Editing a nanobody against a tyrosine recombinase domain

The target is a Tyr recombinase domain-containing protein from Actinomycetes, possibly a single domain of it: MEIPPQKSQRAAPLTAQQRLALLGRVLTDDTSPPRTRVAAILLLLYAQPVSRIIRLTLEDVIHDNGQIFIRFGQPPSPVPEPFSALLLDYLATRADMSTATNPNSPWLFPGRRARQPLRPEALGRQITRMGVPTIAGRSAAIRQHVQDSPSPIVADALGYHPVTTAKLAAETGTTYSRYAPGDHGQSPRPLPKRRTDDS

The starting nanobody, numbered sequentially like the target: QVQLVESGGGLVQAGGSLRLSCAASGYISILNFMGWYRQAPGKERELVAGIKLLRDSTYYADSVKGRFTISRDNAKNTVYLQMNSLKPEDTAVYYCAAKELTPRNTEYWGQGTQVTVSS

A model of the two together, with the target as the first chain:
Amino acid sequence: MEIPPQKSQRAAPLTAQQRLALLGRVLTDDTSPPRTRVAAILLLLYAQPVSRIIRLTLEDVIHDNGQIFIRFGQPPSPVPEPFSALLLDYLATRADMSTATNPNSPWLFPGRRARQPLRPEALGRQITRMGVPTIAGRSAAIRQHVQDSPSPIVADALGYHPVTTAKLAAETGTTYSRYAPGDHGQSPRPLPKRRTDDS
Amino acid sequence: QVQLVESGGGLVQAGGSLRLSCAASGYISILNFMGWYRQAPGKERELVAGIKLLRDSTYYADSVKGRFTISRDNAKNTVYLQMNSLKPEDTAVYYCAAKELTPRNTEYWGQGTQVTVSS
């Protein structure tokens, strides 16, 4: 901030260290429900917004050769320890409750009504009550991903639009600004009709 | 596809022991259950022992309690059935089974392994 913070009366963005501290706290917070902890990790670790989290199904949770994955896009994302243990604990709790309110639900996060997922507003409130800021936390997560991997790869794996991850990569100063795959950046080419193409 | 490979069957004298193993591979969804069923000639297939994989909780048929122990090796996705104090009435084909967590609750079966207990 070159000028006094009063011009930006919003809270500072979540730093990488703050995000990691929140991840560690959520992973060790035995006082919070496993469901809310899993959802918070999906947001903080995989940059998944609440609106996508509620649409995950049991079939999106994959086991392959002793490793657990979650399908947010292609390829499925690995689930490392200790998050894998928390996820399995949640799945066990979910299985125990399946006969009460929403039996045979396909949703990773079943709602109160038959065949419905959790409402996004309810899950969002539960996450923020744990002290996890959903907007700032997800923003920090996706920015970290585009720093660590090429933006088209991040978009495919996490289900983001390639334009979105390309913009975020450019904002963070990474060298992985690959919105136009197949371009070898040897010579710039004129775009045919860039000014009028609003899709 | 889920594949279940049993091993460890054979011929043993009454009072002896055998250890069955079942290795699960190729599955895509989380398994919620693995267990052992047996089918003796002329009888219906019965659940002998099972383990709910998410809770590590076990089940035993009354006829085998205290003699059989089911266990798992998480690193290898393998389930074992330790069978002690075997009796001739334990003679059967033993089948490994697994069930997915998904709503379809798909069941998978091994090809079976023969256990024969001689007098």

All structures and binding effects here are computed, not measured, and may be mistaken.

Round 1. The starting design, the first incumbent, receives R55S and L101A. Its R55, in CDR2, lies against target A92 and forms a salt bridge with D96, while its L101, in CDR3, touches target L58 and L91. The edits are predicted to make it a far poorer binder. No reliable pose emerges. Losing the charge pair, the hydrophobic contact or both could be responsible.

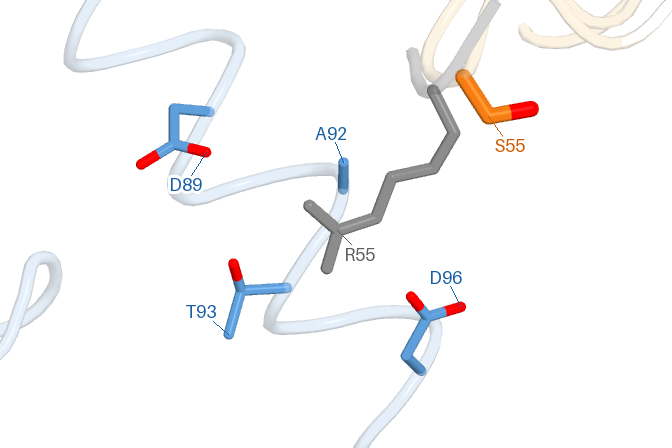
R55S near target D89, A92, T93 and D96, with the old side chain gray, the new one orange and target residues blue. Dashes in these pictures mark polar contacts in a single prediction; the text counts only contacts that most of the models share.

Round 2. L101F alone puts an aromatic ring where leucine meets target L58 and L91. When it is introduced, predicted binding is greatly weakened, and the binder's position becomes uncertain. Phenylalanine is also hydrophobic, so this site probably selects for size and shape.

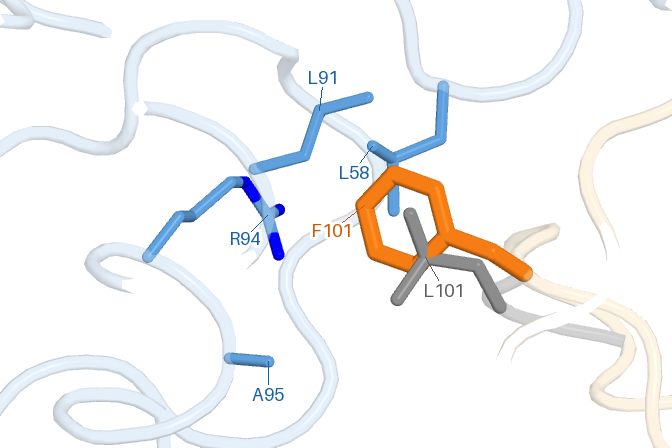
L101F, overlaid on the earlier pose, with target L58, L91, R94 and A95.

Round 3. S29T changes a CDR1 residue that grazes target V61 and H63, and L54V shortens a CDR2 leucine resting on target L91 and A92. The predicted call is far worse, with no trustworthy pose. Valine may fit the target helix poorly, but the two effects cannot be separated.

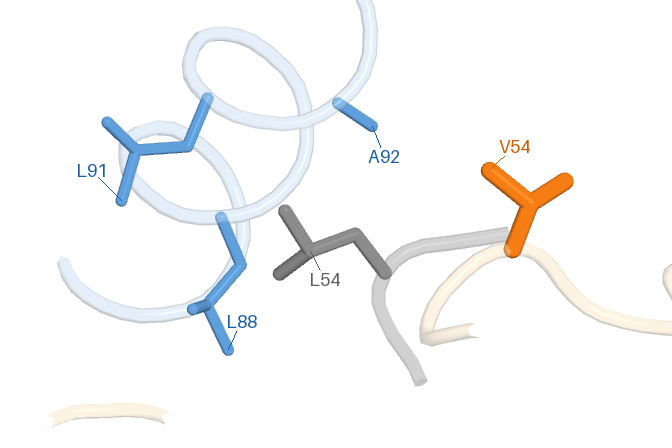
L54V, overlaid on the earlier pose, with target L88, L91 and A92.

Round 4. I30V trims the CDR1 side chain touching target V61, while L101W enlarges the one against target L58 and L91. Modelled binding worsens sharply, and no dependable placement is found. Tryptophan may misfit as phenylalanine seems to, though I30V could contribute.

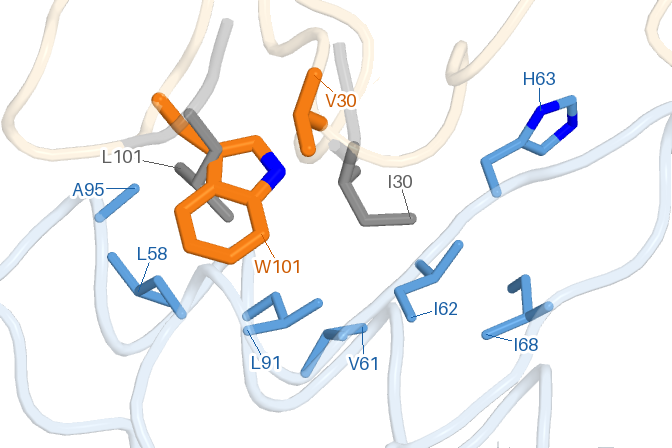
L101W and I30V, overlaid on the earlier pose, with target L58, V61, H63, I68 and L91.

Round 5. Y27D replaces a CDR1 tyrosine that lies against target H63 and hydrogen-bonds to it. L101G removes the side chain touching target L58 and L91. For predicted binding, the pair is highly detrimental, and the pose is unresolved. Each edit strips away contact surface, so either could be the cause.

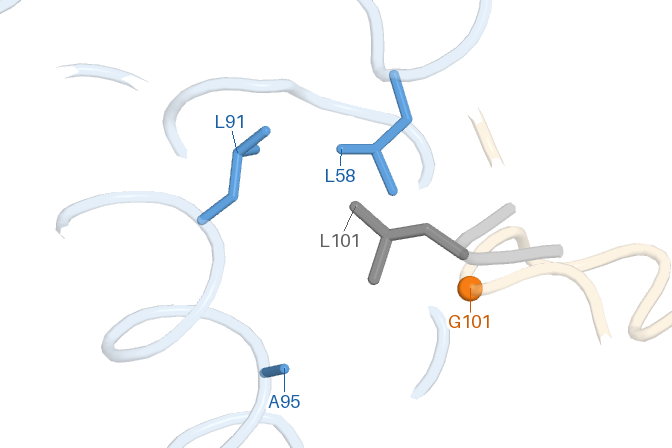
L101G, overlaid on the earlier pose, with target L58, L91 and A95.

Round 6. S29R lengthens the serine that skims target V61 and H63. P103A replaces a CDR3 proline touching the target loop at N104 and P106. Together they make a better predicted binder, which becomes the incumbent. Binder R29 reaches target E59, despite the like charge of target R71 nearby. Binder A103 retains contact with target P106, and binder R55 gains a hydrogen bond to target T93. Arginine beside glutamate is plausibly helpful, but this round cannot divide the credit.

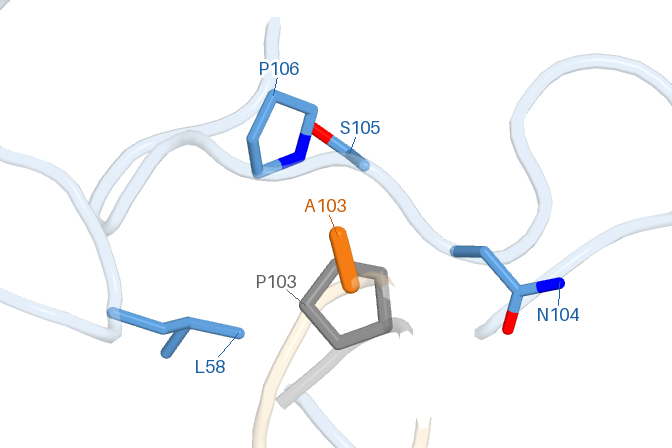
P103A beside target L58, N104, S105 and P106.

Round 7. I28T places a smaller, polar residue in CDR1, where the isoleucine's backbone hydrogen-bonds to that of target H63. With this edit, predicted binding is improved, and T28 is carried forward. The backbone bond persists, while binder I30 loses contact with target V61. These contacts do not explain the gain.

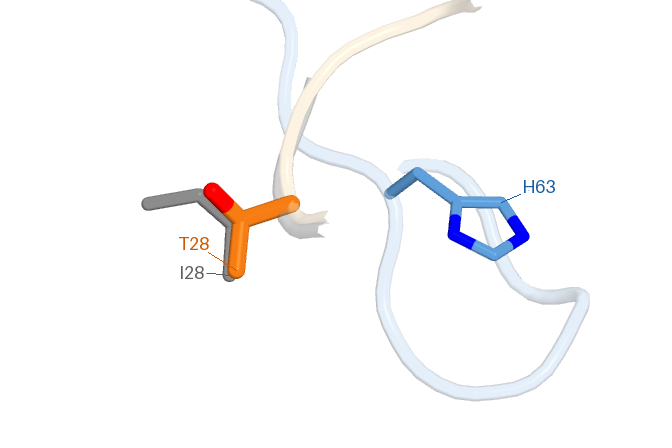
I28T beside target H63.

Round 8. A103V adds a branched side chain where the binder's alanine touches target P106. The predicted call is worse, so alanine stays. Valine touches both target N104 and P106, but binder N105 loses its hydrogen bond to target N104. The extra bulk may disturb how the two loops meet.

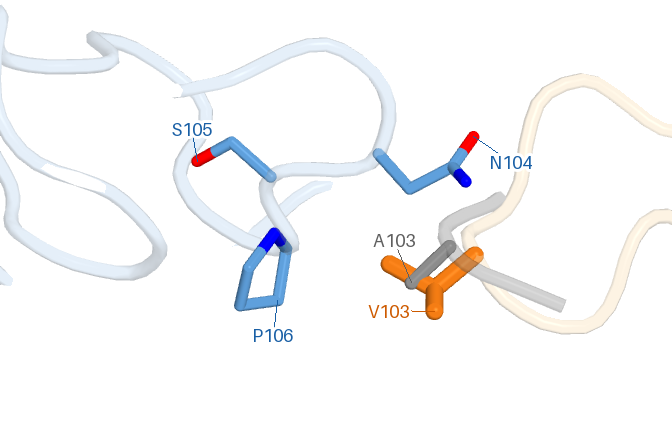
A103V beside target N104, S105 and P106.

Round 9. R29V substitutes a short hydrophobic residue for the arginine against target E59. Predicted binding worsens, and the incumbent stands. Valine only brushes target V61 and H63, while binder I30 shifts from target I68 to those same residues. Position 29 probably needs length, positive charge or both to engage target E59.

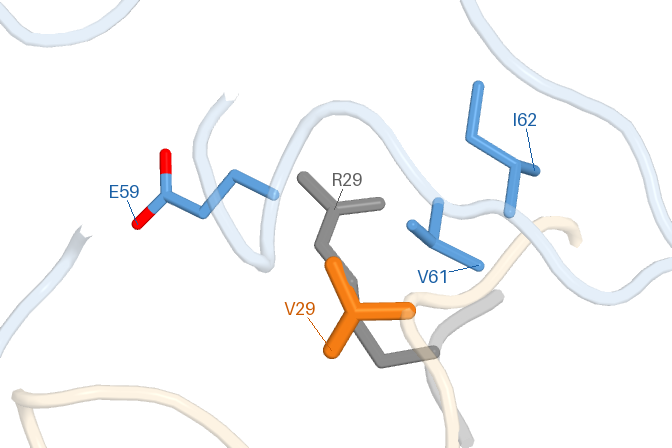
R29V beside target E59, V61 and I62.

Round 10. L54I moves the branch point of the leucine lying on target L91 and A92. For modelled binding, the edit is strongly detrimental. Isoleucine contacts target L88 and A92, leaving L91. Binder L101 loses target L58, and binder I30 trades target I68 for V61. Binder R55 gains a hydrogen bond to the backbone of target D89. Branching close to the backbone, as with valine, seems to unsettle the fit against this helix.

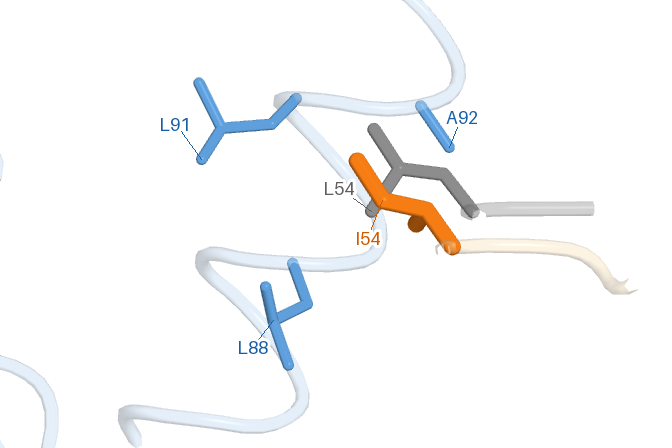
L54I beside target L88, L91 and A92.

Round 11. T28W puts a large ring system on the residue whose backbone pairs with target H63. Relative to the incumbent, it makes a much poorer predicted binder, without a credible pose. Isoleucine and threonine both permit the backbone bond, so tryptophan may be too bulky for such a close approach.

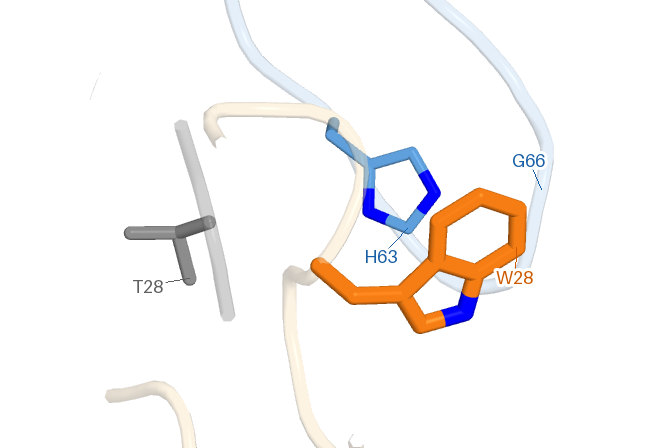
T28W, overlaid on the earlier pose, with target H63 and G66.

Round 12. N32Y enlarges a CDR1 asparagine that scarcely reaches target A95. When it is introduced, predicted binding is improved, giving a new incumbent. The tyrosine settles against target A95, which binder L101 now also touches. Binder K52 gains a salt bridge to target D96, although binder N105 loses its hydrogen bond to target N104. The ring probably fills space above the small alanine and helps seat its neighbors.

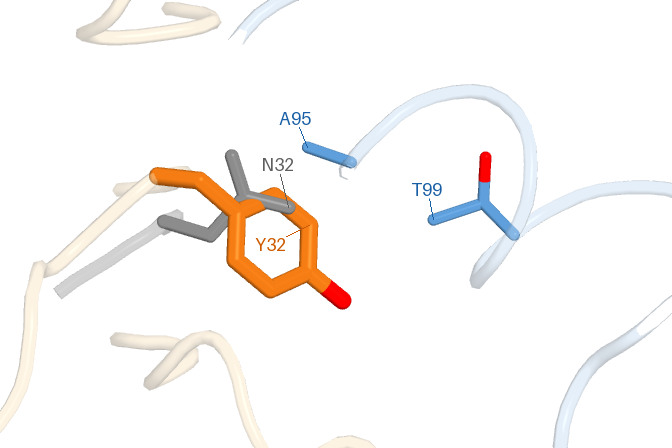
N32Y beside target A95 and T99.

Round 13. L54I is tested again, now with Y32 present, at the leucine touching target L91 and A92. The predicted call is far worse. Isoleucine again exchanges target L91 for L88, and binder L101 loses target A95. Binder I30 gains contact with target L88, and binder R55 a salt bridge to target D89, without compensating. The repeat supports a preference for leucine's shape.

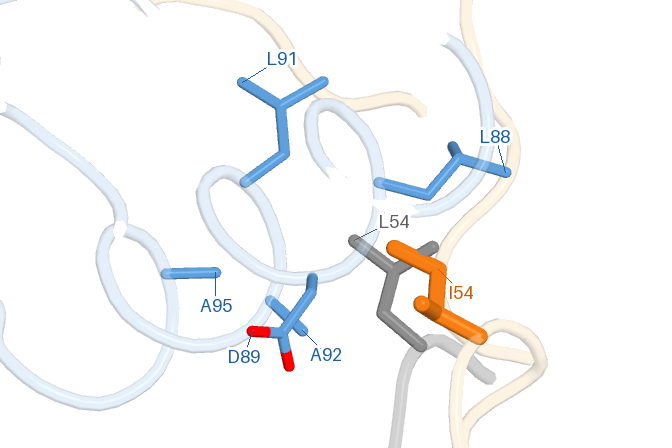
L54I beside target L88, D89, L91, A92 and A95.

Round 14. R29S restores the original serine in place of an arginine that now both lies against target E59 and hydrogen-bonds to its backbone. Predicted binding worsens, so arginine is retained. Serine makes only glancing contact with target L58, E59, V61 and H63. This isolates a benefit of R29, probably its reach, that round 6 could not establish.

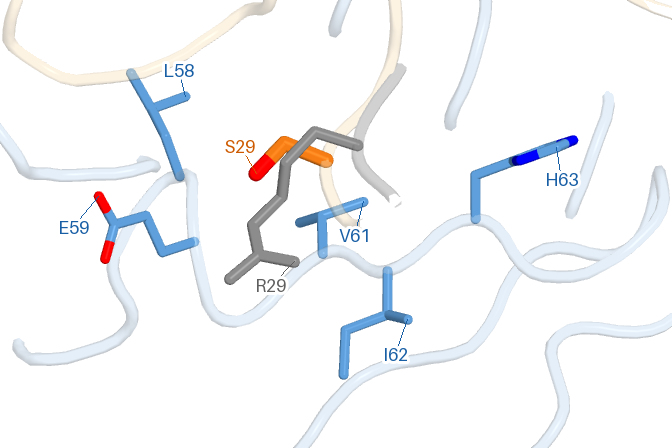
R29S beside target L58, E59, V61, I62 and H63.

Round 15. Y27W enlarges the aromatic residue resting on target H63. As far as predicted binding goes, it is neutral, and the incumbent keeps tyrosine. Tryptophan maintains the contact and adds hydrogen bonding to target H63, while binder I30 regains target V61. Either ring appears adequate, and added contacts need not bring a gain.

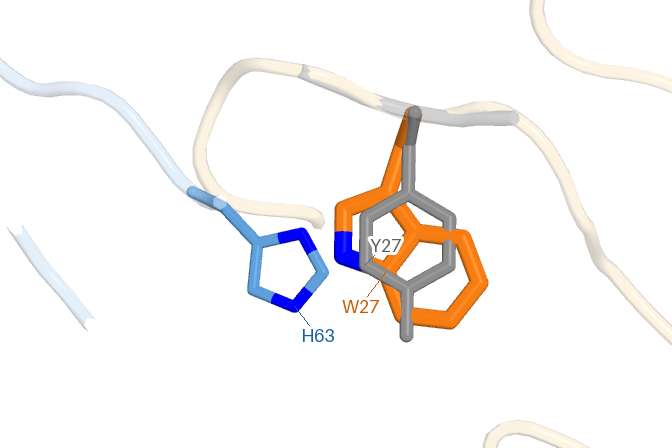
Y27W beside target H63.

Round 16. Y32R replaces the ring on target A95, and R104E reverses the charge of a CDR3 residue that only grazes target N104. The pair makes a poorer predicted binder and is dropped. Binder R32 hardly reaches target A95, and binder E104 has no lasting contact. Binder R55 gains a salt bridge to target D89, but binder K52, L101 and I30 lose target D96, A95 and I68, respectively. This largely undoes the contacts gained in round 12, suggesting the ring matters, though R104E may contribute.

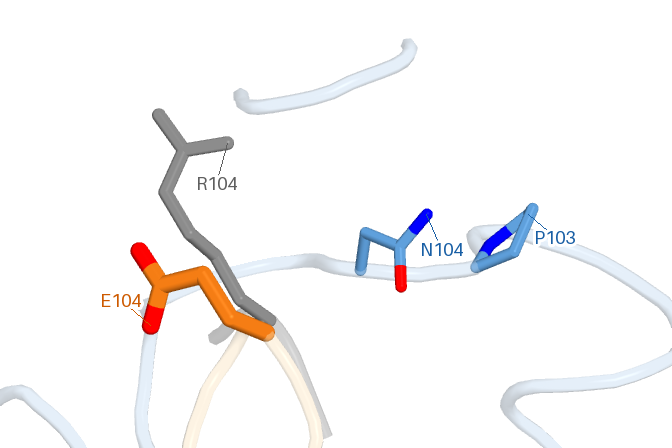
R104E beside target P103 and N104.

The best design carries I28T, S29R, N32Y and P103A. It has a confidently modelled interface and is predicted to bind far better than the start: QVQLVESGGGLVQAGGSLRLSCAASGYTRILYFMGWYRQAPGKERELVAGIKLLRDSTYYADSVKGRFTISRDNAKNTVYLQMNSLKPEDTAVYYCAAKELTARNTEYWGQGTQVTVSS

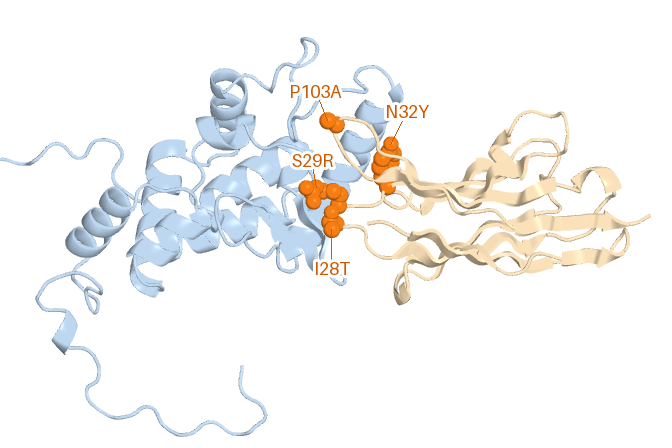
The final complex, with the target pale blue, the binder pale orange and side chains that differ from the start as orange spheres.

The predictions favor a closely fitted hydrophobic center: binder L54 on target L91 and A92, binder L101 on target L58, L91 and A95, and tyrosine at binder position 32 over target A95. Beside it, the positive charges of binder K52 and R55 pair with target D96, although neither is tested alone.

In CDR1, they favor an aromatic residue at 27 against target H63, threonine at 28 with its backbone bond to H63, and arginine at 29 reaching target E59. Binder I30 rests on target I68. In CDR3, a small alanine at 103 suits target P106, while binder N105 hydrogen-bonds to the backbone of target S98.

The predictions argue against isoleucine at binder position 54, tryptophan at 28, short side chains at 29 and valine at 103. They also argue against replacing binder L101, though only phenylalanine is tested there on its own.